Engineer: The target is a DUF5133 domain-containing protein from Streptomyces: MLMAHPAILRNLVQEYDTLRILDAGNSDGEVRQRMDDISYTLCVATGTRDIDAALIAARHQLPGARPEDDSLLTA

The starting minibinder is: DELDKLFDKNKSDDEIIDAAVDYFAEQGEDEESARQLLKYIYRAFFFRKKLPYLNDPRKMRTAFKILLKEVFKILKNQ

Predicted complex (target, then binder):
């Protein structure tokens, strides 16, 4: 897969989730800017157009992804 | 930082990869592993700048820097 290395995806998703929590408790523009940068990076790494699609794509590419949703998308 | 120099020089793709590999080798990282990960990141940039919603040069530069830092983390943890 040319889209992303699993370890890179895992780290970016974890950072995005952390930043979401910080942003919810903080109106700091630097946190929001970092979230935007991470979101764009995830879109680049997964070839998707927004953060929601990027997170879905990243979780499908990661070893040990949750198979419950994957059972509907089997190829 | 020094990763920004890789991007600021208008280098060719091969020159960027070679310079980044040298940077990681100076950090004591395995050169072959670094080259494989950097080729992966480069291919993502190459294909993604064709997409109209990912055609922002400033954000792509920031994304490349972020991805290079993630490569560094992976190499340190192997």
């Amino acid at each position: 897969m040319l889209m992303a290395h699993p370890a890179i995806l895992r780290n970016l998703v974890q950072e995005y989730d952390t930043l979401r929590i910080l942003d919810a408790g903080n109106s700091d523009g630097e946190v929001r800017q970092r979230m935007d940068d991470i979101s764009y990076t995830l879109c680049v790494a997964t070839g998707t157009r927004d953060i929601d699609a990027a997170l879905i794509a990243a979780r499908h590419q990661l070893p040990g992804a949750r198979p419950e949703d994957d059972s509907l998308l089997t190829a | 930082d020094e990763l920004d120099k890789l991007f600021d020089k208008n280098k060719s793709d091969d020159e960027i990869i070679d310079a980044a590999v040298d940077y990681f080798a100076e950090q004591g990282e395995d050169e072959e592993s670094a080259r494989q990960l950097l080729k992966y990141i480069y291919r993502a940039f190459f294909f993604r700048k064709k997409l109209p919603y990912l055609n922002d040069p400033r954000k792509m530069r920031t994304a490349f820097k972020i991805l290079l830092k993630e490569v560094f983390k992976i190499l340190k943890n192997q």

Analyst: Every structure and effect on binding here comes from computation, not experiment.

Engineer: Up, down, or flat: binding after the binder substitutions Tyr40→Asn, Ala44→Val and Leu67→Met?

Analyst: Up, as predicted, so this design becomes the reference we build on. Asn40 keeps tyrosine's hydrogen bond to the target's Met3 backbone and adds one to the His5 backbone. Val44 reaches target Leu2, Met3 and Val44, where alanine hardly made contact. Met67 extends beyond target Thr41 to Ile8, Val44 and Ala45. Fuller hydrophobic packing and backbone bonding may both contribute.

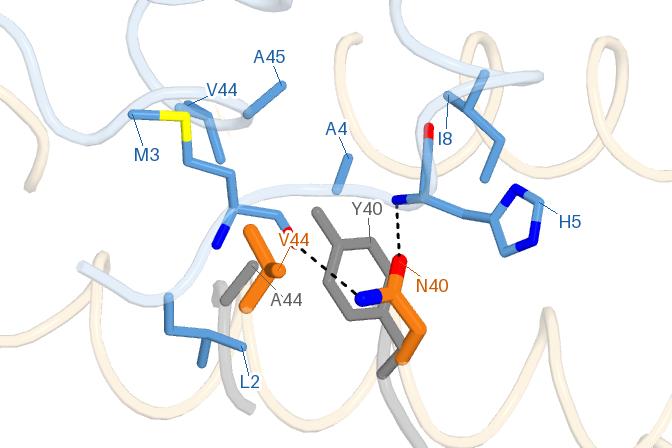
Tyr40→Asn and Ala44→Val, old side chains gray and new ones orange, with target Leu2, Met3, His5 and Val44 in blue. Each close-up shows one of several predicted models, with close polar atoms joined by dashes; the text follows the consensus of the predictions, so the two can differ.

Engineer: Evaluate Glu32→Arg with Pro52→Gly: better binder, worse binder, or equivalent?

Analyst: Equivalent in the prediction, so the reference stays. Neither position touches the target steadily, before or after, although binder Leu54 loses its backbone hydrogen bond to target Tyr40.

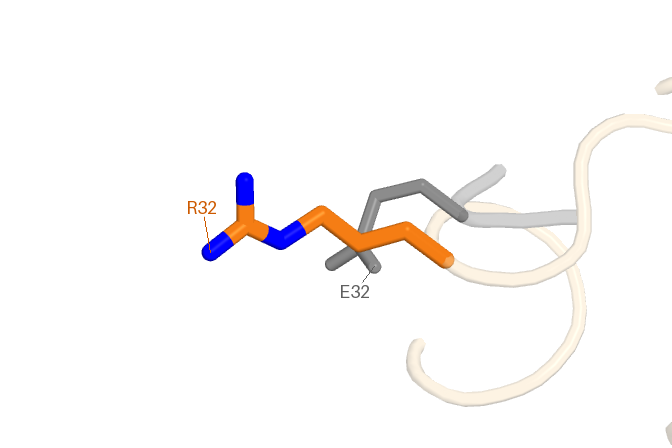
Glu32→Arg, with no target residue near enough to draw.

Engineer: Is binding better after Asn40→Lys, Phe45→Tyr and Ala63→Arg, or not?

Analyst: It's predicted to be far worse. In the reference, Asn40 bonds to the target backbone, Phe45 meets target Val44, and Ala63 sits against target Thr41. Long, charged side chains may not fit at 40 and 63, but the variant cannot be placed reliably, so that is conjecture.

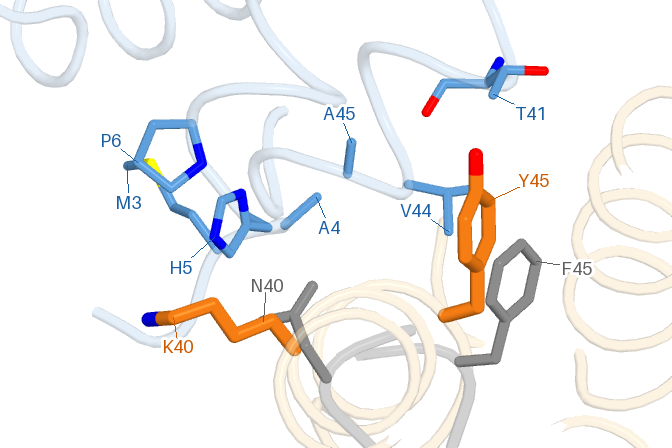
Asn40→Lys and Phe45→Tyr, overlaid on the reference pose, near target Met3, His5 and Val44.

Engineer: Are Leu54→Thr, Met60→Ser and Met67→Ser tolerated without loss of affinity?

Analyst: No, predicted affinity is lost. The original side chains together cover target Tyr40, Cys43, Val44 and their neighbours. Thr54 retains only target Tyr40, while the serines just graze the surface. Short, polar replacements probably leave this largely hydrophobic patch uncovered.

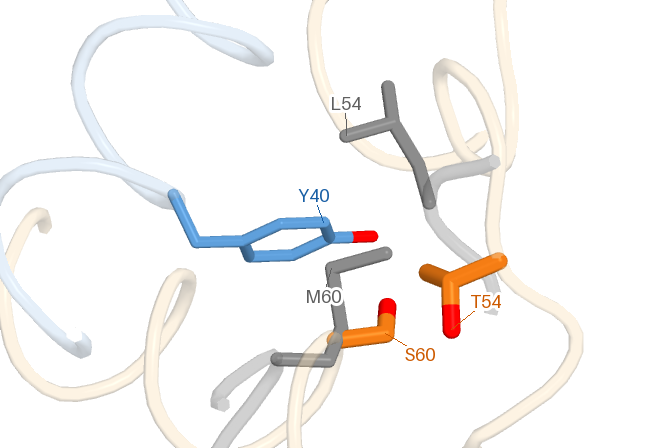
Leu54→Thr and Met60→Ser beside target Tyr40, with the old binder overlaid on the new pose.

Engineer: Explain what Asp56→Leu, Thr62→Ala and Glu70→Lys do to binding.

Analyst: They severely impair modelled binding. In the reference, Asp56's backbone bonds to target Tyr40, Thr62 meets target Asp37, and Glu70 bonds to target Asn11. Lysine might seem a better neighbour for target Glu15, but no trustworthy pose emerges to show what goes wrong.

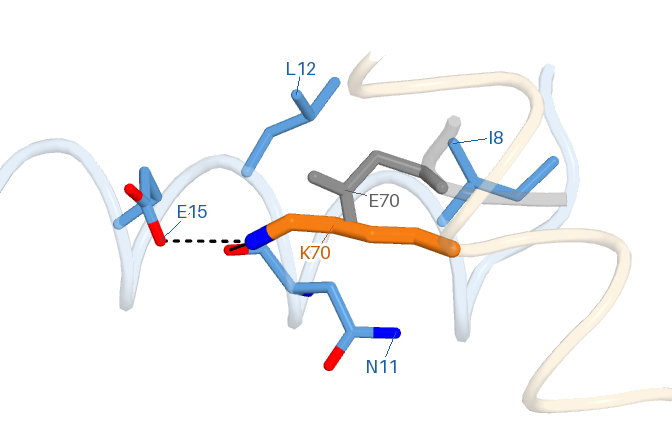
Glu70→Lys with target Ile8, Asn11, Leu12 and Glu15.

Engineer: Would Arg48→Thr, Pro52→Gly and Tyr53→Ile hurt the binder's grip?

Analyst: No, they are expected to improve it, and this becomes the reference. Thr48 keeps arginine's hydrogen bond to the target's Val44 backbone, though not to Leu2. Ile53 rests against target Gly47 instead of bonding to it, and Gly52 makes no steady contact. Binder Phe47, Leu51 and Ala63 gain contacts with target Met1, Gly47 and Val44, respectively. Despite some losses elsewhere, smaller side chains may let the binder settle more snugly.

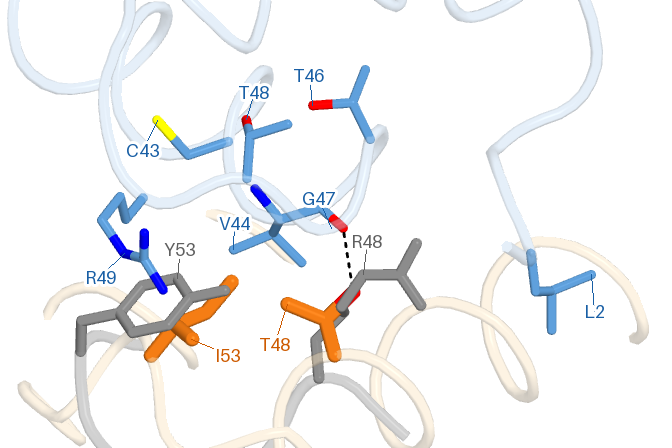
Arg48→Thr and Tyr53→Ile with target Leu2, Val44, Gly47, Thr48 and Arg49.

Engineer: Up, down, or flat after Asn40→Tyr, Phe47→Lys and Thr62→Ile?

Analyst: Predicted binding is down. Binder Tyr40 bonds to the target backbone at His5 but not Met3, and Lys47 keeps target Leu2 but loses Met1. Ile62 meets target Asp37 as threonine did. A looser hold on the target's N-terminus is a plausible cause.

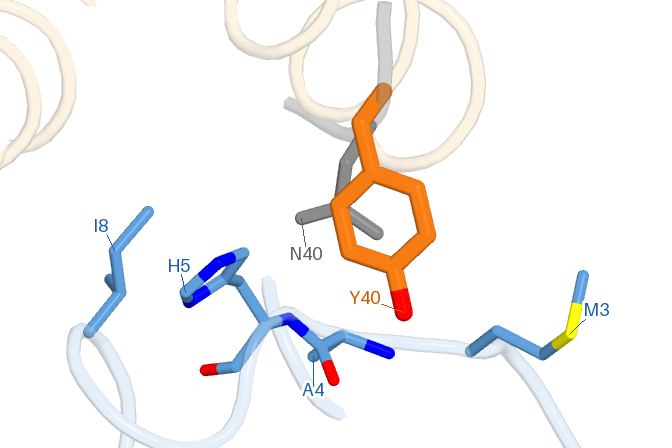
Asn40→Tyr with target Met3, Ala4, His5 and Ile8.

Engineer: Evaluate Asn40→Met, Val44→Trp and Leu54→Glu: better, worse, or equivalent?

Analyst: A far worse binder, by prediction. Trp44 touches more of the target and bonds to its Leu2 backbone, but Met40 forfeits asparagine's hydrogen bonds. Glu54 trades packing against target Tyr40, Cys43 and Val44 for a backbone bond to that tyrosine. Those losses may outweigh the gains, or tryptophan may itself be too bulky.

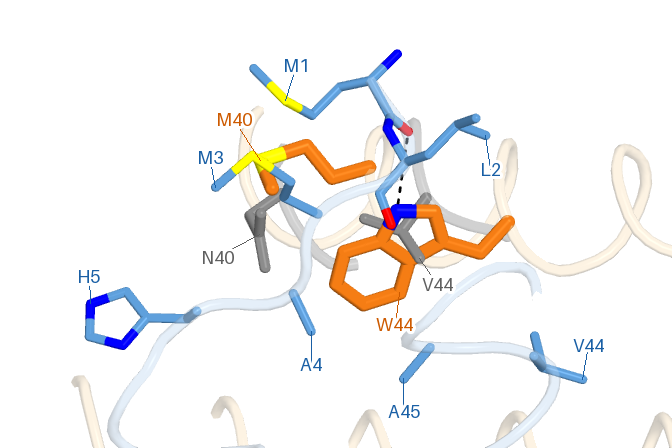
Val44→Trp and Asn40→Met with target Leu2, Met3, His5 and Val44.

Engineer: Is binding better after Asn10→Ser and Glu29→Leu, or not?

Analyst: Better, yes, as computed, and this is the new reference. Both positions lie in binder loops with no lasting target contact before or after, so the contacts don't explain the gain.

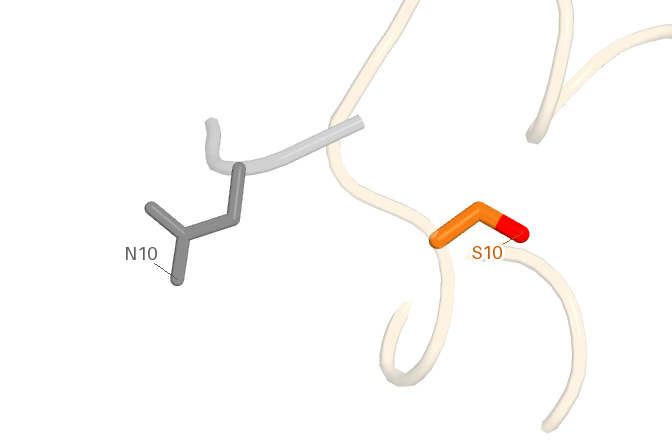
Asn10→Ser, with the old binder overlaid on the new pose and no target residue in range.

Engineer: Are Leu37→Ile and Met60→Leu tolerated without loss of affinity?

Analyst: No, computed affinity falls. Ile37 only brushes target His5, which leucine lay against. Leu60 keeps target Tyr40 but no longer reaches target Val44. Both swaps preserve hydrophobicity, which suggests that shape matters.

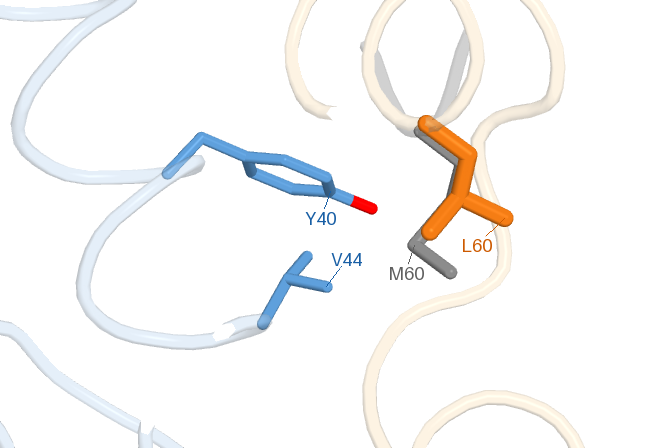
Met60→Leu with target Tyr40 and Val44.

Engineer: Explain what Leu37→Ile and Met60→Leu do when joined by Phe7→Val.

Analyst: They impair predicted binding. Position 7, in the binder's first helix, has no steady target contact either way. Ile37 now keeps target His5, yet Leu60 again misses target Val44, and binder Phe47 again loses target Met1. That hints at a need for methionine's reach, though Met60→Leu isn't isolated.

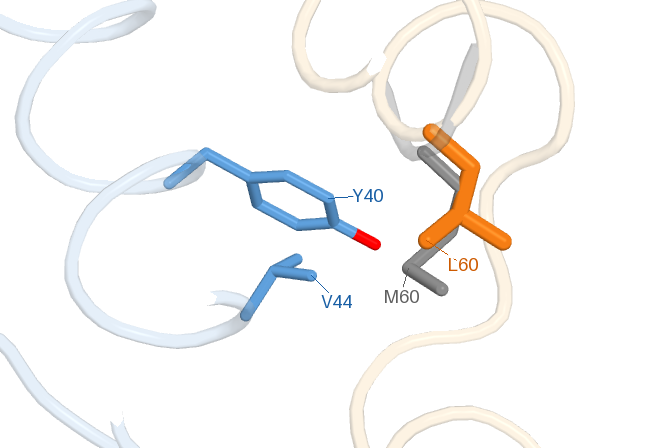
Met60→Leu in this design, beside target Tyr40 and Val44.

Engineer: Would Leu54→Met, Glu70→Leu and Ile74→Lys hurt the grip?

Analyst: Yes, they are expected to weaken binding. Met54 keeps leucine's contacts and adds target Arg49. Leu70 removes a like charge near target Glu15 but sacrifices the hydrogen bond to target Asn11, and Lys74 loses target Ile8. The lost bond and packing may outweigh any relief from repulsion.

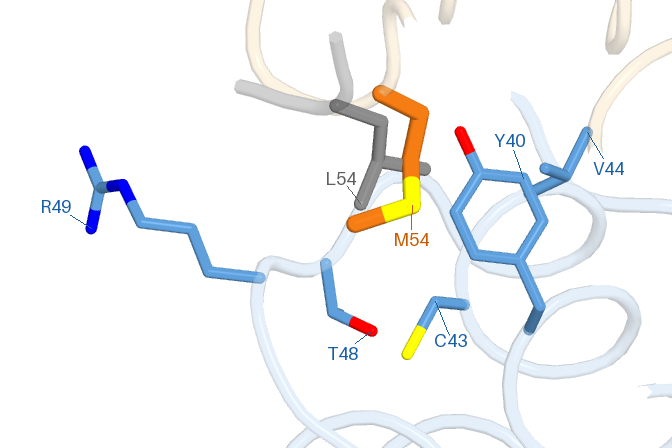
Leu54→Met with target Tyr40, Cys43, Val44 and Arg49.

Engineer: Up, down, or flat: binding after Gln36→Arg and Thr48→Asn?

Analyst: Down, in the model. Neither residue at 36 engages the target steadily. Asn48 still touches target Val44 but loses the bond to its backbone, and both it and binder Leu51 lose target Gly47. Being small and polar is apparently not enough at 48.

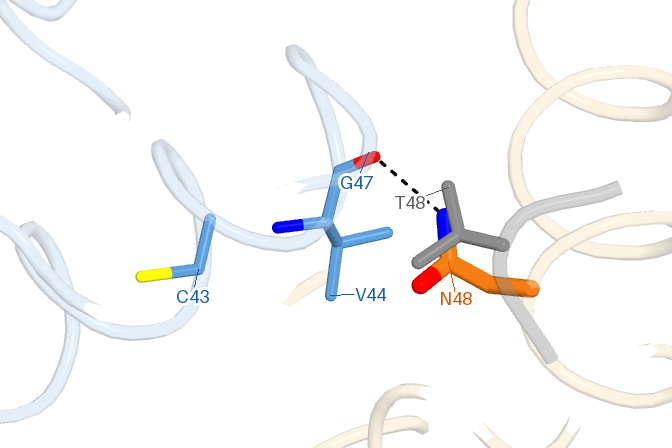
Thr48→Asn with target Cys43, Val44 and Gly47.

Engineer: Evaluate Val44→Glu, Ile53→Val and Asn55→Phe: better, worse, or equivalent?

Analyst: A much worse predicted binder, with a shifted pose. Glu44 lies against target Met1 and Met3, abandoning Leu2 and Ala45. Val53 moves to target Tyr40 and Cys43 and forms a backbone bond with target Thr48, while Phe55 loses Asn55's backbone bond to target Tyr40. A charge among hydrophobic residues could drive the shift.

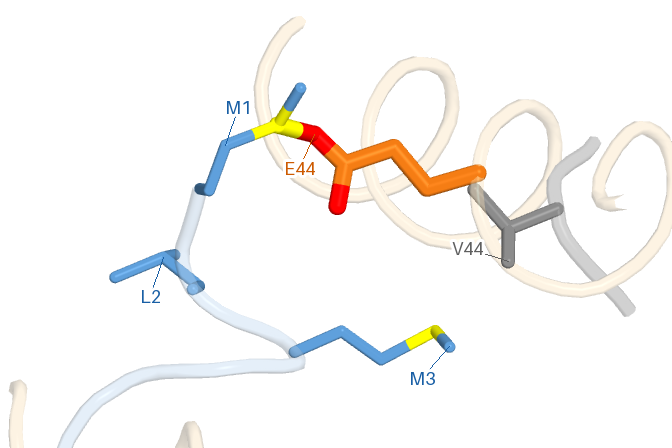
Val44→Glu near target Met1, Leu2 and Met3, with the old binder overlaid on the new pose.

Engineer: Is binding better after Val44→Ala, Phe47→Ile and Lys59→Asn, or not?

Analyst: No, it's computed to be far worse. Ala44 falls short of target Leu2 and Met3, and Ile47 loses target Met1. Asn59 still meets target Tyr40. Thinner hydrophobic cover over the target's N-terminus probably contributes.

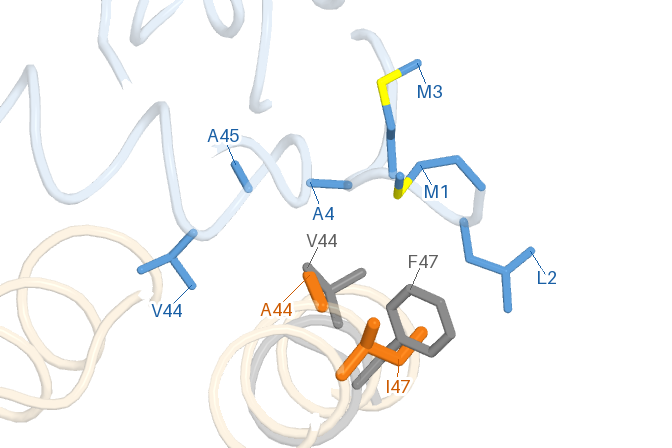
Val44→Ala and Phe47→Ile with target Met1, Leu2, Met3 and Ala45.

Engineer: Are Asn40→Val, Phe47→Tyr and Ile53→Lys tolerated without loss of affinity?

Analyst: No, predicted affinity drops sharply. Valine's side chain cannot make asparagine's hydrogen bonds to target Met3 and His5. Tyr47 loses target Met1, and Lys53 loses target Thr48 while bringing positive charge beside target Arg49. Any of these could matter.

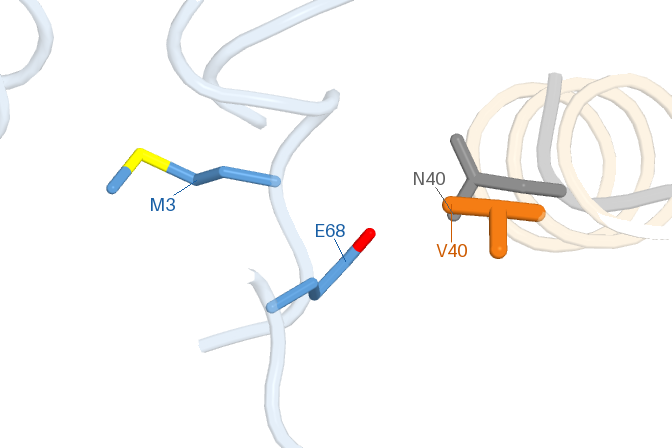
Asn40→Val near target Met3 and Glu68, with the old binder overlaid on the new pose.

Engineer: Which design is best overall?

Analyst: The reference carrying Asn10→Ser, Glu29→Leu, Tyr40→Asn, Ala44→Val, Arg48→Thr, Pro52→Gly, Tyr53→Ile and Leu67→Met. It is predicted to bind far better than the start, with a confidently modelled interface: DELDKLFDKSKSDDEIIDAAVDYFAEQGLDEESARQLLKNIYRVFFFTKKLGILNDPRKMRTAFKIMLKEVFKILKNQ

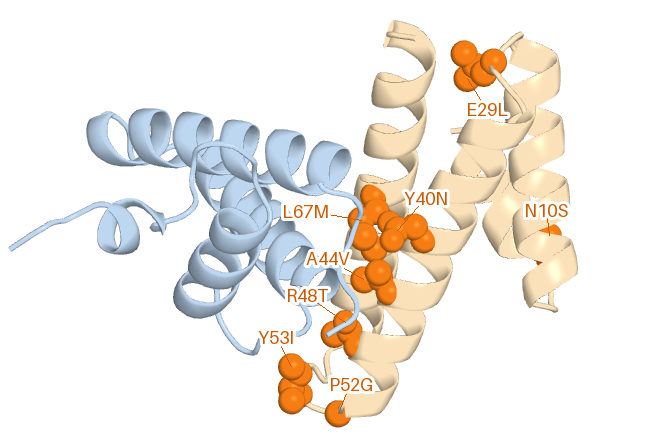
The final complex, target pale blue and binder pale orange, with side chains that differ from the start as orange spheres.

Engineer: What does this target want from a binder?

Analyst: The predictions favor hydrogen bonds to its exposed backbone, surrounded by well-fitted hydrophobic side chains. At the target's N-terminus, the binder's third helix supplies Asn40 for backbone bonding, with Leu37, Val44 and Phe47 for packing. Farther along, binder Thr48 bonds to the target's Val44 backbone, and Ile53 lies against the adjoining target loop.

Over target Tyr40 and Val44, they favor binder Leu54 and the long, flexible Met60. The binder's fourth helix continues with small Ala63, hydrophobic Ile66, Met67 and Ile74, and Glu70 bonding to target Asn11.

They disfavor designs that replace binder Asn40 or Phe47, make position 44 tiny, bulky or charged, or put short polar residues at 54, 60 and 67. Because the substitutions come in groups, each single-position preference remains an inference.